Researcher: The target is a thiamine-binding protein domain-containing protein from Terriglobia.
Target sequence: MVLELTIIPRGRDLSISSDIAGLVKIIEASGLDYRMTAFGTLVEGTWDQLMSLAKECHFEVRKKSERVLTMMRLDDYGERTGEIEGAVSRVEQKLGRAVKK
Starting binder, a 68-residue minibinder: NNEENEEIIERLEEEFEVARREYFFYYIEAYKAKKGGNPDKYSEASAEVKKAYREMDALLDEIERRRA
Everything said here about structures and binding is inferred by computation, not observed by experiment. The first mutation is I28A, on the binder's helix 1, where I28 packs against target M36 and T37. What happens?

Modeller: The calculation neither favors nor disfavors it, so the starting design remains the incumbent. A28 keeps M36 but gives up T37. Presumably the extra bulk of isoleucine adds little here.

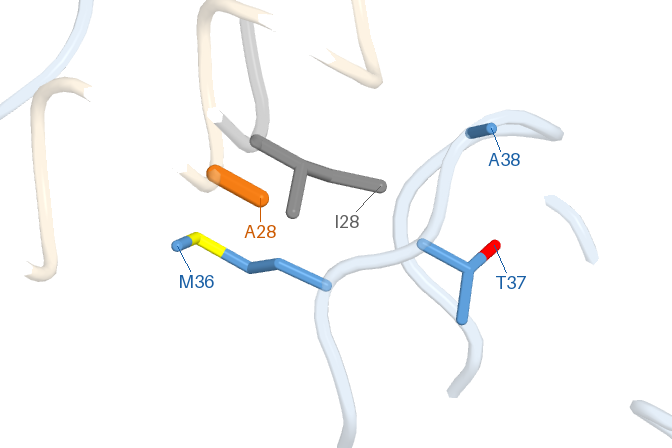
Close-up of I28A, with the old side chain in gray, the new one in orange and target residues M36, T37 and A38 in blue. Each close-up shows one of several predicted models, with close polar atoms joined by dashes; only those that persist from model to model count as bonds in the text.

Researcher: Next is F25H, also on helix 1. F25 only grazes target A38. Does a smaller, more polar ring matter?

Modeller: Predicted binding is essentially unchanged, and the incumbent stays. H25 grazes A38 just as F25 did. Elsewhere, binder Y23 now meets target L14 and binder Y53 meets target D13. With so little contact before or after, this position probably has little influence in this version of the complex.

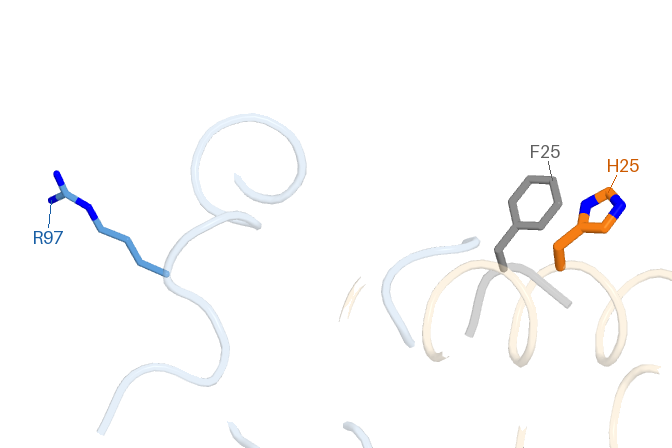
Close-up of F25H, with target residue R97 drawn.

Researcher: Now four mutations together: F16H, R20N, F25K and Y53K. F16 packs on target I8 and M71. R20 pairs with target E4 and hydrogen-bonds to T6 and the backbone of F39. F25 grazes A38. On helix 2, Y53 packs on I8, P9 and L14, and its side chain hydrogen-bonds to the backbone of P9 and R12.

Modeller: This design is expected to be a weaker binder than the incumbent, which is kept. None of the four new side chains can be placed reliably, so their contacts can't be read. One plausible factor is the loss of two aromatic side chains, F16 and Y53, from a nonpolar patch around I8, but the four changes aren't separated.

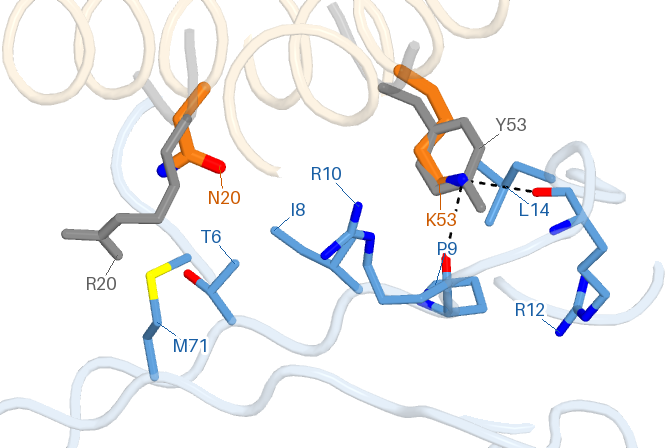
Close-up of Y53K and R20N, with target residues T6, I8, P9, R10, R12, L14 and M71.

Researcher: The next design combines F24N, Y31F, K32Y and D57E. F24 packs on target T6, A38 and G40; Y31 packs on V24 and M36; K32 has no steady contact. On helix 2, D57 forms a salt bridge with R10 and also hydrogen-bonds to R10 and the backbone of G11.

Modeller: The combination is predicted to strengthen binding, and it becomes the incumbent. N24 hydrogen-bonds to the backbone of A38, F31 adds I20 to its packing, Y32 now covers M36, and E57 keeps both its salt bridge with R10 and its bond to G11. R20 loses its salt bridge with E4. The new contact at Y32 may help, since an aromatic ring suits a nonpolar neighbor like M36 better than a lysine does, but no single mutation can claim the gain.

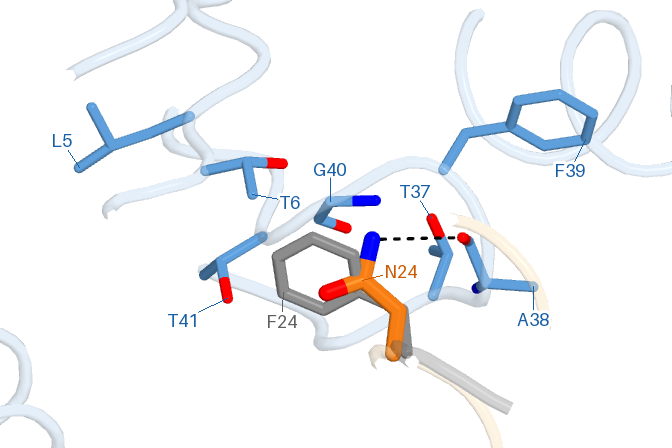
Close-up of F24N, with target residues L5, T6, T37, A38, F39, G40 and T41.

Researcher: On that incumbent, try R20T, Y42F, K50N and E64D. R20 hydrogen-bonds to target T6 and the backbone of F39, and packs on T6 and M71. On helix 2, Y42 packs on I16 and S17 and hydrogen-bonds to the S17 backbone, K50 packs on I16, and E64 pairs with R67.

Modeller: The calculation disfavors this set, so the incumbent holds. T20 only brushes T6, A38 and M71, and F42, lacking a hydroxyl, can't keep the bond to S17. On the other side of the ledger, N50 hydrogen-bonds to S15 and the I16 backbone, and D64 reaches both R10 and R67. The shorter side chain at position 20 is a likely contributor, though not an isolated one.

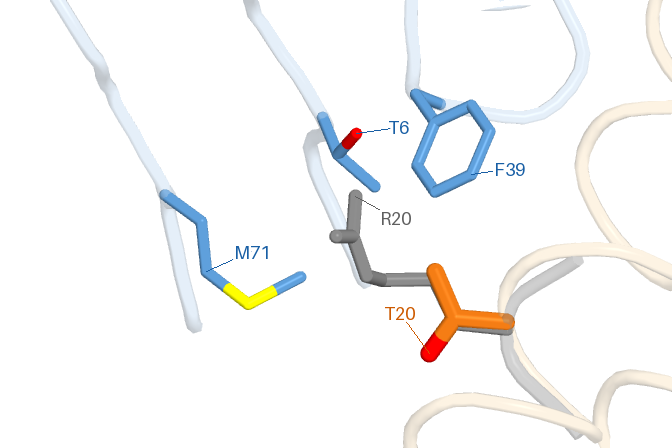
Close-up of R20T, with target residues T6, F39 and M71.

Researcher: I28A returns, now with N1H and K41R. I28 still packs on target M36 and T37; N1, in a loop, and K41, on helix 2, have no steady contact.

Modeller: This time the design is expected to be a stronger binder, and it is the new incumbent. A28 retains M36, while H1 and R41 touch nothing steadily. Nearby, Y23 gains packing on T6 and a hydrogen bond to the I7 backbone, and N24 gains one to T6; R20 loses its bond to the F39 backbone. The direct contacts of the three mutated residues don't explain the improvement, and I28A alone made no difference in the starting design.

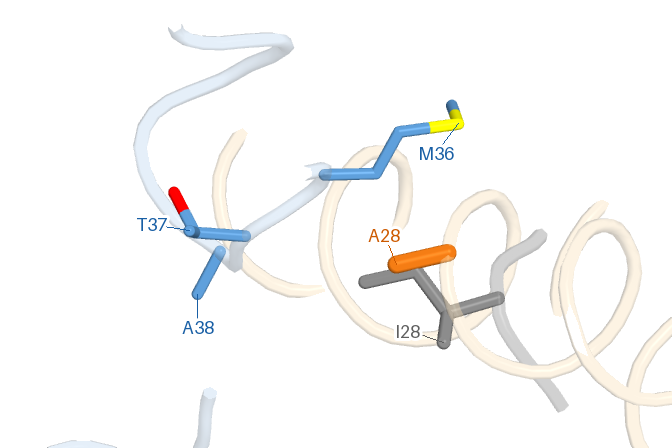
Close-up of I28A in the later incumbent, with target residues M36, T37 and A38.

Researcher: Next, R21E, N24Y, A30N and Y32M, all on helix 1. R21 grazes target A38 and F39. N24 hydrogen-bonds to T6 and the A38 backbone and packs on T6, A38 and G40. A30 grazes I16 and I20. Y32 packs on M36 and hydrogen-bonds to its backbone.

Modeller: Together they are predicted to weaken binding, and the incumbent is unchanged. E21 packs on F39, Y24 packs well and bonds to the I7 backbone, and N30 gains a hydrogen bond to S17. M32, however, has no steady contact, and Y23 loses its contacts with T6 and I7. Losing the polar hydroxyl of Y32 may matter, but the set doesn't isolate it.

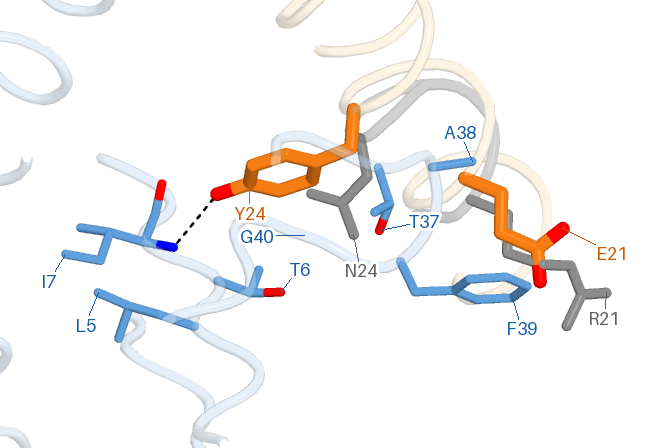
Close-up of N24Y and R21E, with target residues L5, T6, I7, T37, A38, F39 and G40.

Researcher: A single mutation on helix 2, then: M56A. M56 packs on target I8.

Modeller: No real change is predicted, and the incumbent stays. A56 is too short to keep a steady contact, but Y23 now packs on I8, which may compensate.

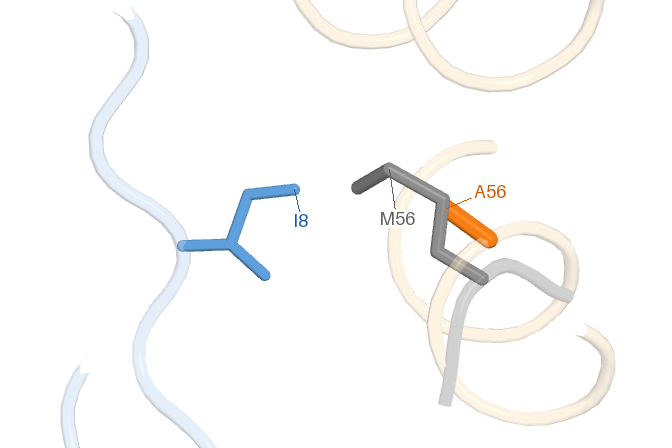
Close-up of M56A, with target residue I8.

Researcher: What about R21M alone? R21 grazes target A38 and F39.

Modeller: It comes out level with the incumbent, which is retained. M21 packs on F39, so a nonpolar chain seems to serve about as well as a charged one at this spot.

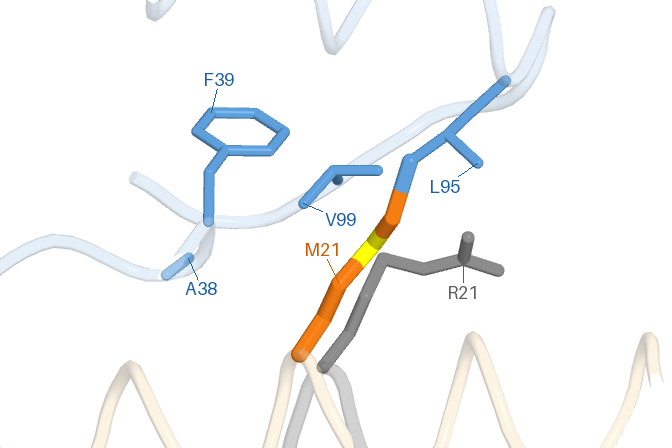
Close-up of R21M, with target residues A38, F39, L95 and V99.

Researcher: And R20M alone? R20 hydrogen-bonds to target T6 and packs on T6 and M71.

Modeller: Again the prediction barely moves, and the incumbent carries on. M20 gives up the hydrogen bond but keeps both packing contacts, which suggests that a long side chain matters more here than its charge.

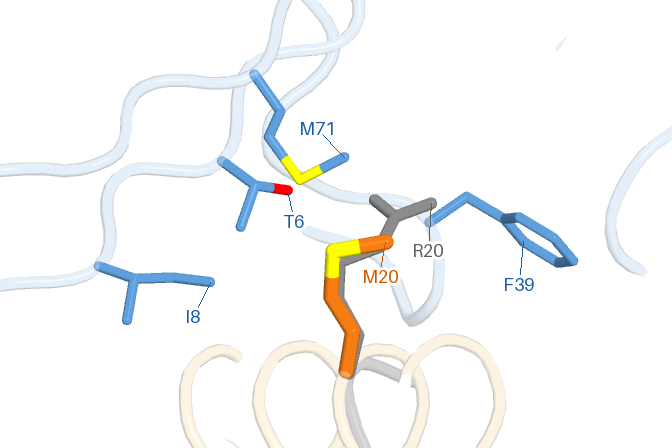
Close-up of R20M, with target residues T6, I8, F39 and M71.

Researcher: On helix 2, V49F. V49 packs on target I16.

Modeller: The calculation finds no meaningful difference, so the incumbent is kept. F49 holds I16 and adds L14, while binder K35 loses its salt bridge with target E28 and Y42 its bond to the S17 backbone. The larger ring's gain is probably offset by those losses.

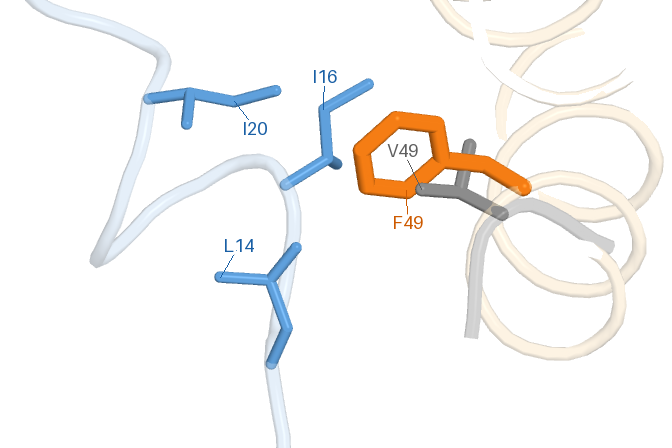
Close-up of V49F, with target residues L14, I16 and I20.

Researcher: Three on helix 1: F16Y, Y32H and K34R. F16 packs on target I8 and M71, Y32 packs on M36 and bonds to its backbone, and K34 hydrogen-bonds to the S17 backbone.

Modeller: This design is predicted to destabilize the complex severely, and the incumbent remains. Y16 keeps M71 but not I8, H32 only skims M36, and R34 preserves the bond to S17. Y23 also loses T6 and the I7 backbone. Weaker coverage of M36 by the smaller histidine ring may contribute, but the mutations can't be told apart.

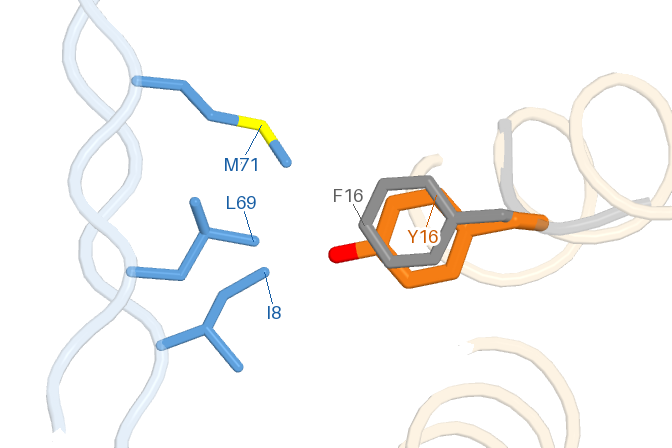
Close-up of F16Y, with target residues I8, L69 and M71.

Researcher: Next, F31L and Y32I on helix 1 with L60D and D61Q on helix 2. F31 packs on target V24, Y34 and M36; Y32 packs on M36 and bonds to its backbone; L60 packs on R10 and L69; D61 pairs with R10.

Modeller: The calculation strongly disfavors the set, and the incumbent stands. L31 still packs on I20, V24 and M36, but I32 has no steady contact. D60 forms a salt bridge with R10 as Q61, which is uncharged, loses one; E57 also loses its salt bridge with R10 and its bond to G11. The disrupted charge pairing around R10 is one likely factor among several.

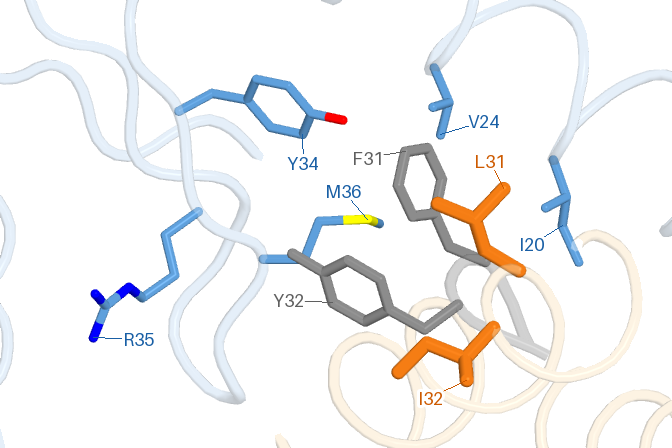
Close-up of F31L and Y32I, with target residues I20, V24, Y34, R35 and M36.

Researcher: Position 28 again, alone: A28D. A28 packs on target M36.

Modeller: It is expected to be a far weaker binder, so the incumbent keeps A28. D28 still touches M36, but Y32 loses its hydrogen bond to the M36 backbone. The likely problem is a negative charge placed against a nonpolar side chain.

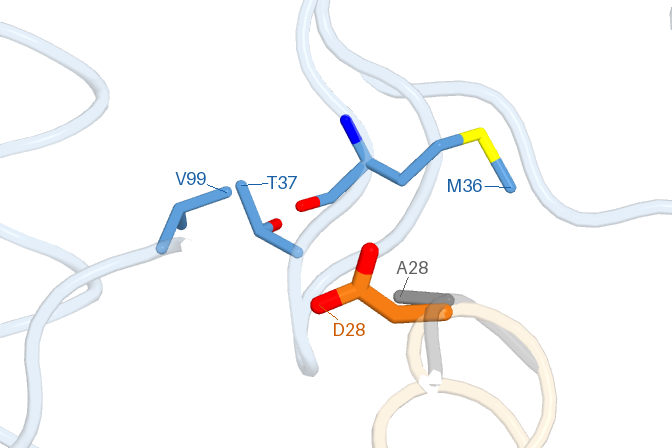
Close-up of A28D, with target residues M36, T37 and V99.

Researcher: Now F16Y, F25Y and Y32R on helix 1 with Y53F on helix 2. F16 packs on target I8 and M71, F25 on A38. Y32 packs on M36 and bonds to its backbone. Y53 packs on I8, P9 and L14 and bonds to the backbone of P9 and R12.

Modeller: Binding is predicted to weaken greatly, and the incumbent is not replaced. Y16 and Y25 keep their packing, and R32 keeps only the hydrogen bond. F53 packs well but, without a hydroxyl, loses both backbone bonds, a plausible part of the cost. Y23, Y42 and E57 lose contacts too, so the blame stays shared.

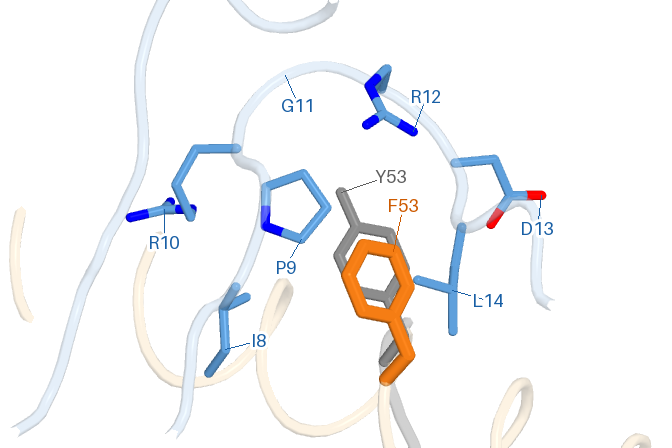
Close-up of Y53F, with target residues I8, P9, R10, G11, R12, D13 and L14.

Researcher: K34Y, alone on helix 1. K34 hydrogen-bonds to the target's S17 backbone.

Modeller: This mutation is strongly favored by the calculation and gives a new incumbent. Y34 trades the bond to S17 for packing on I20, A21 and V24, a nonpolar surface that an aromatic ring should suit better than a lysine. E22 also gains a salt bridge with target R97, and F25 packs on R97 and A98, while Y27 loses M36.

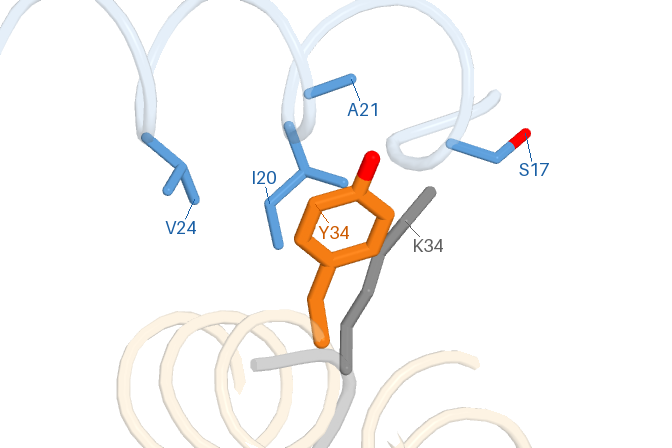
Close-up of K34Y, with target residues S17, I20, A21 and V24.

Researcher: Which design is best overall, and how does it compare with the start?

Modeller: The one with K34Y. It is expected to be a far stronger binder than the starting design, from which it differs by N1H, F24N, I28A, Y31F, K32Y, K34Y, K41R and D57E.
Final design: HNEENEEIIERLEEEFEVARREYNFYYAEAFYAYKGGNPDRYSEASAEVKKAYREMEALLDEIERRRA

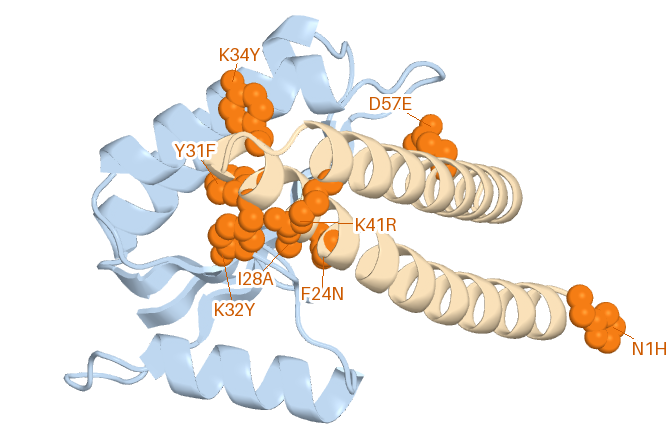
The whole final complex, with the target in pale blue, the binder in pale orange and the side chains that differ from the start as orange spheres.

Researcher: What does this target want from a binder?

Modeller: The predictions favor an aromatic face on helix 1. Y34 is the clearest case, packing on target I20, A21 and V24. F31 and Y32 cover the neighboring surface around V24 and M36; every replacement tried at Y32 came in a losing group, so keeping it is sensible but unproven. F16 and Y53 meet the patch around I8, and Y53 also offers a hydroxyl for the P9 backbone. Their replacements lost too, always in company.

Position 28 should stay small or nonpolar: alanine and isoleucine are both tolerated, but aspartate alone is predicted to be very costly. N24 suits the polar backbone at A38, though its arrival and its replacement were both grouped with other changes. Position 20 needs length more clearly than charge, since methionine matches arginine.

On helix 2, the predictions favor acids at 57, 61 and 64 facing target R10 and R67, with L60 packing beside them. Positions 21, 49 and 56 are more forgiving. What to avoid is acid against M36 and, more tentatively, the loss of aromatic rings from helix 1 or of negative charge near R10.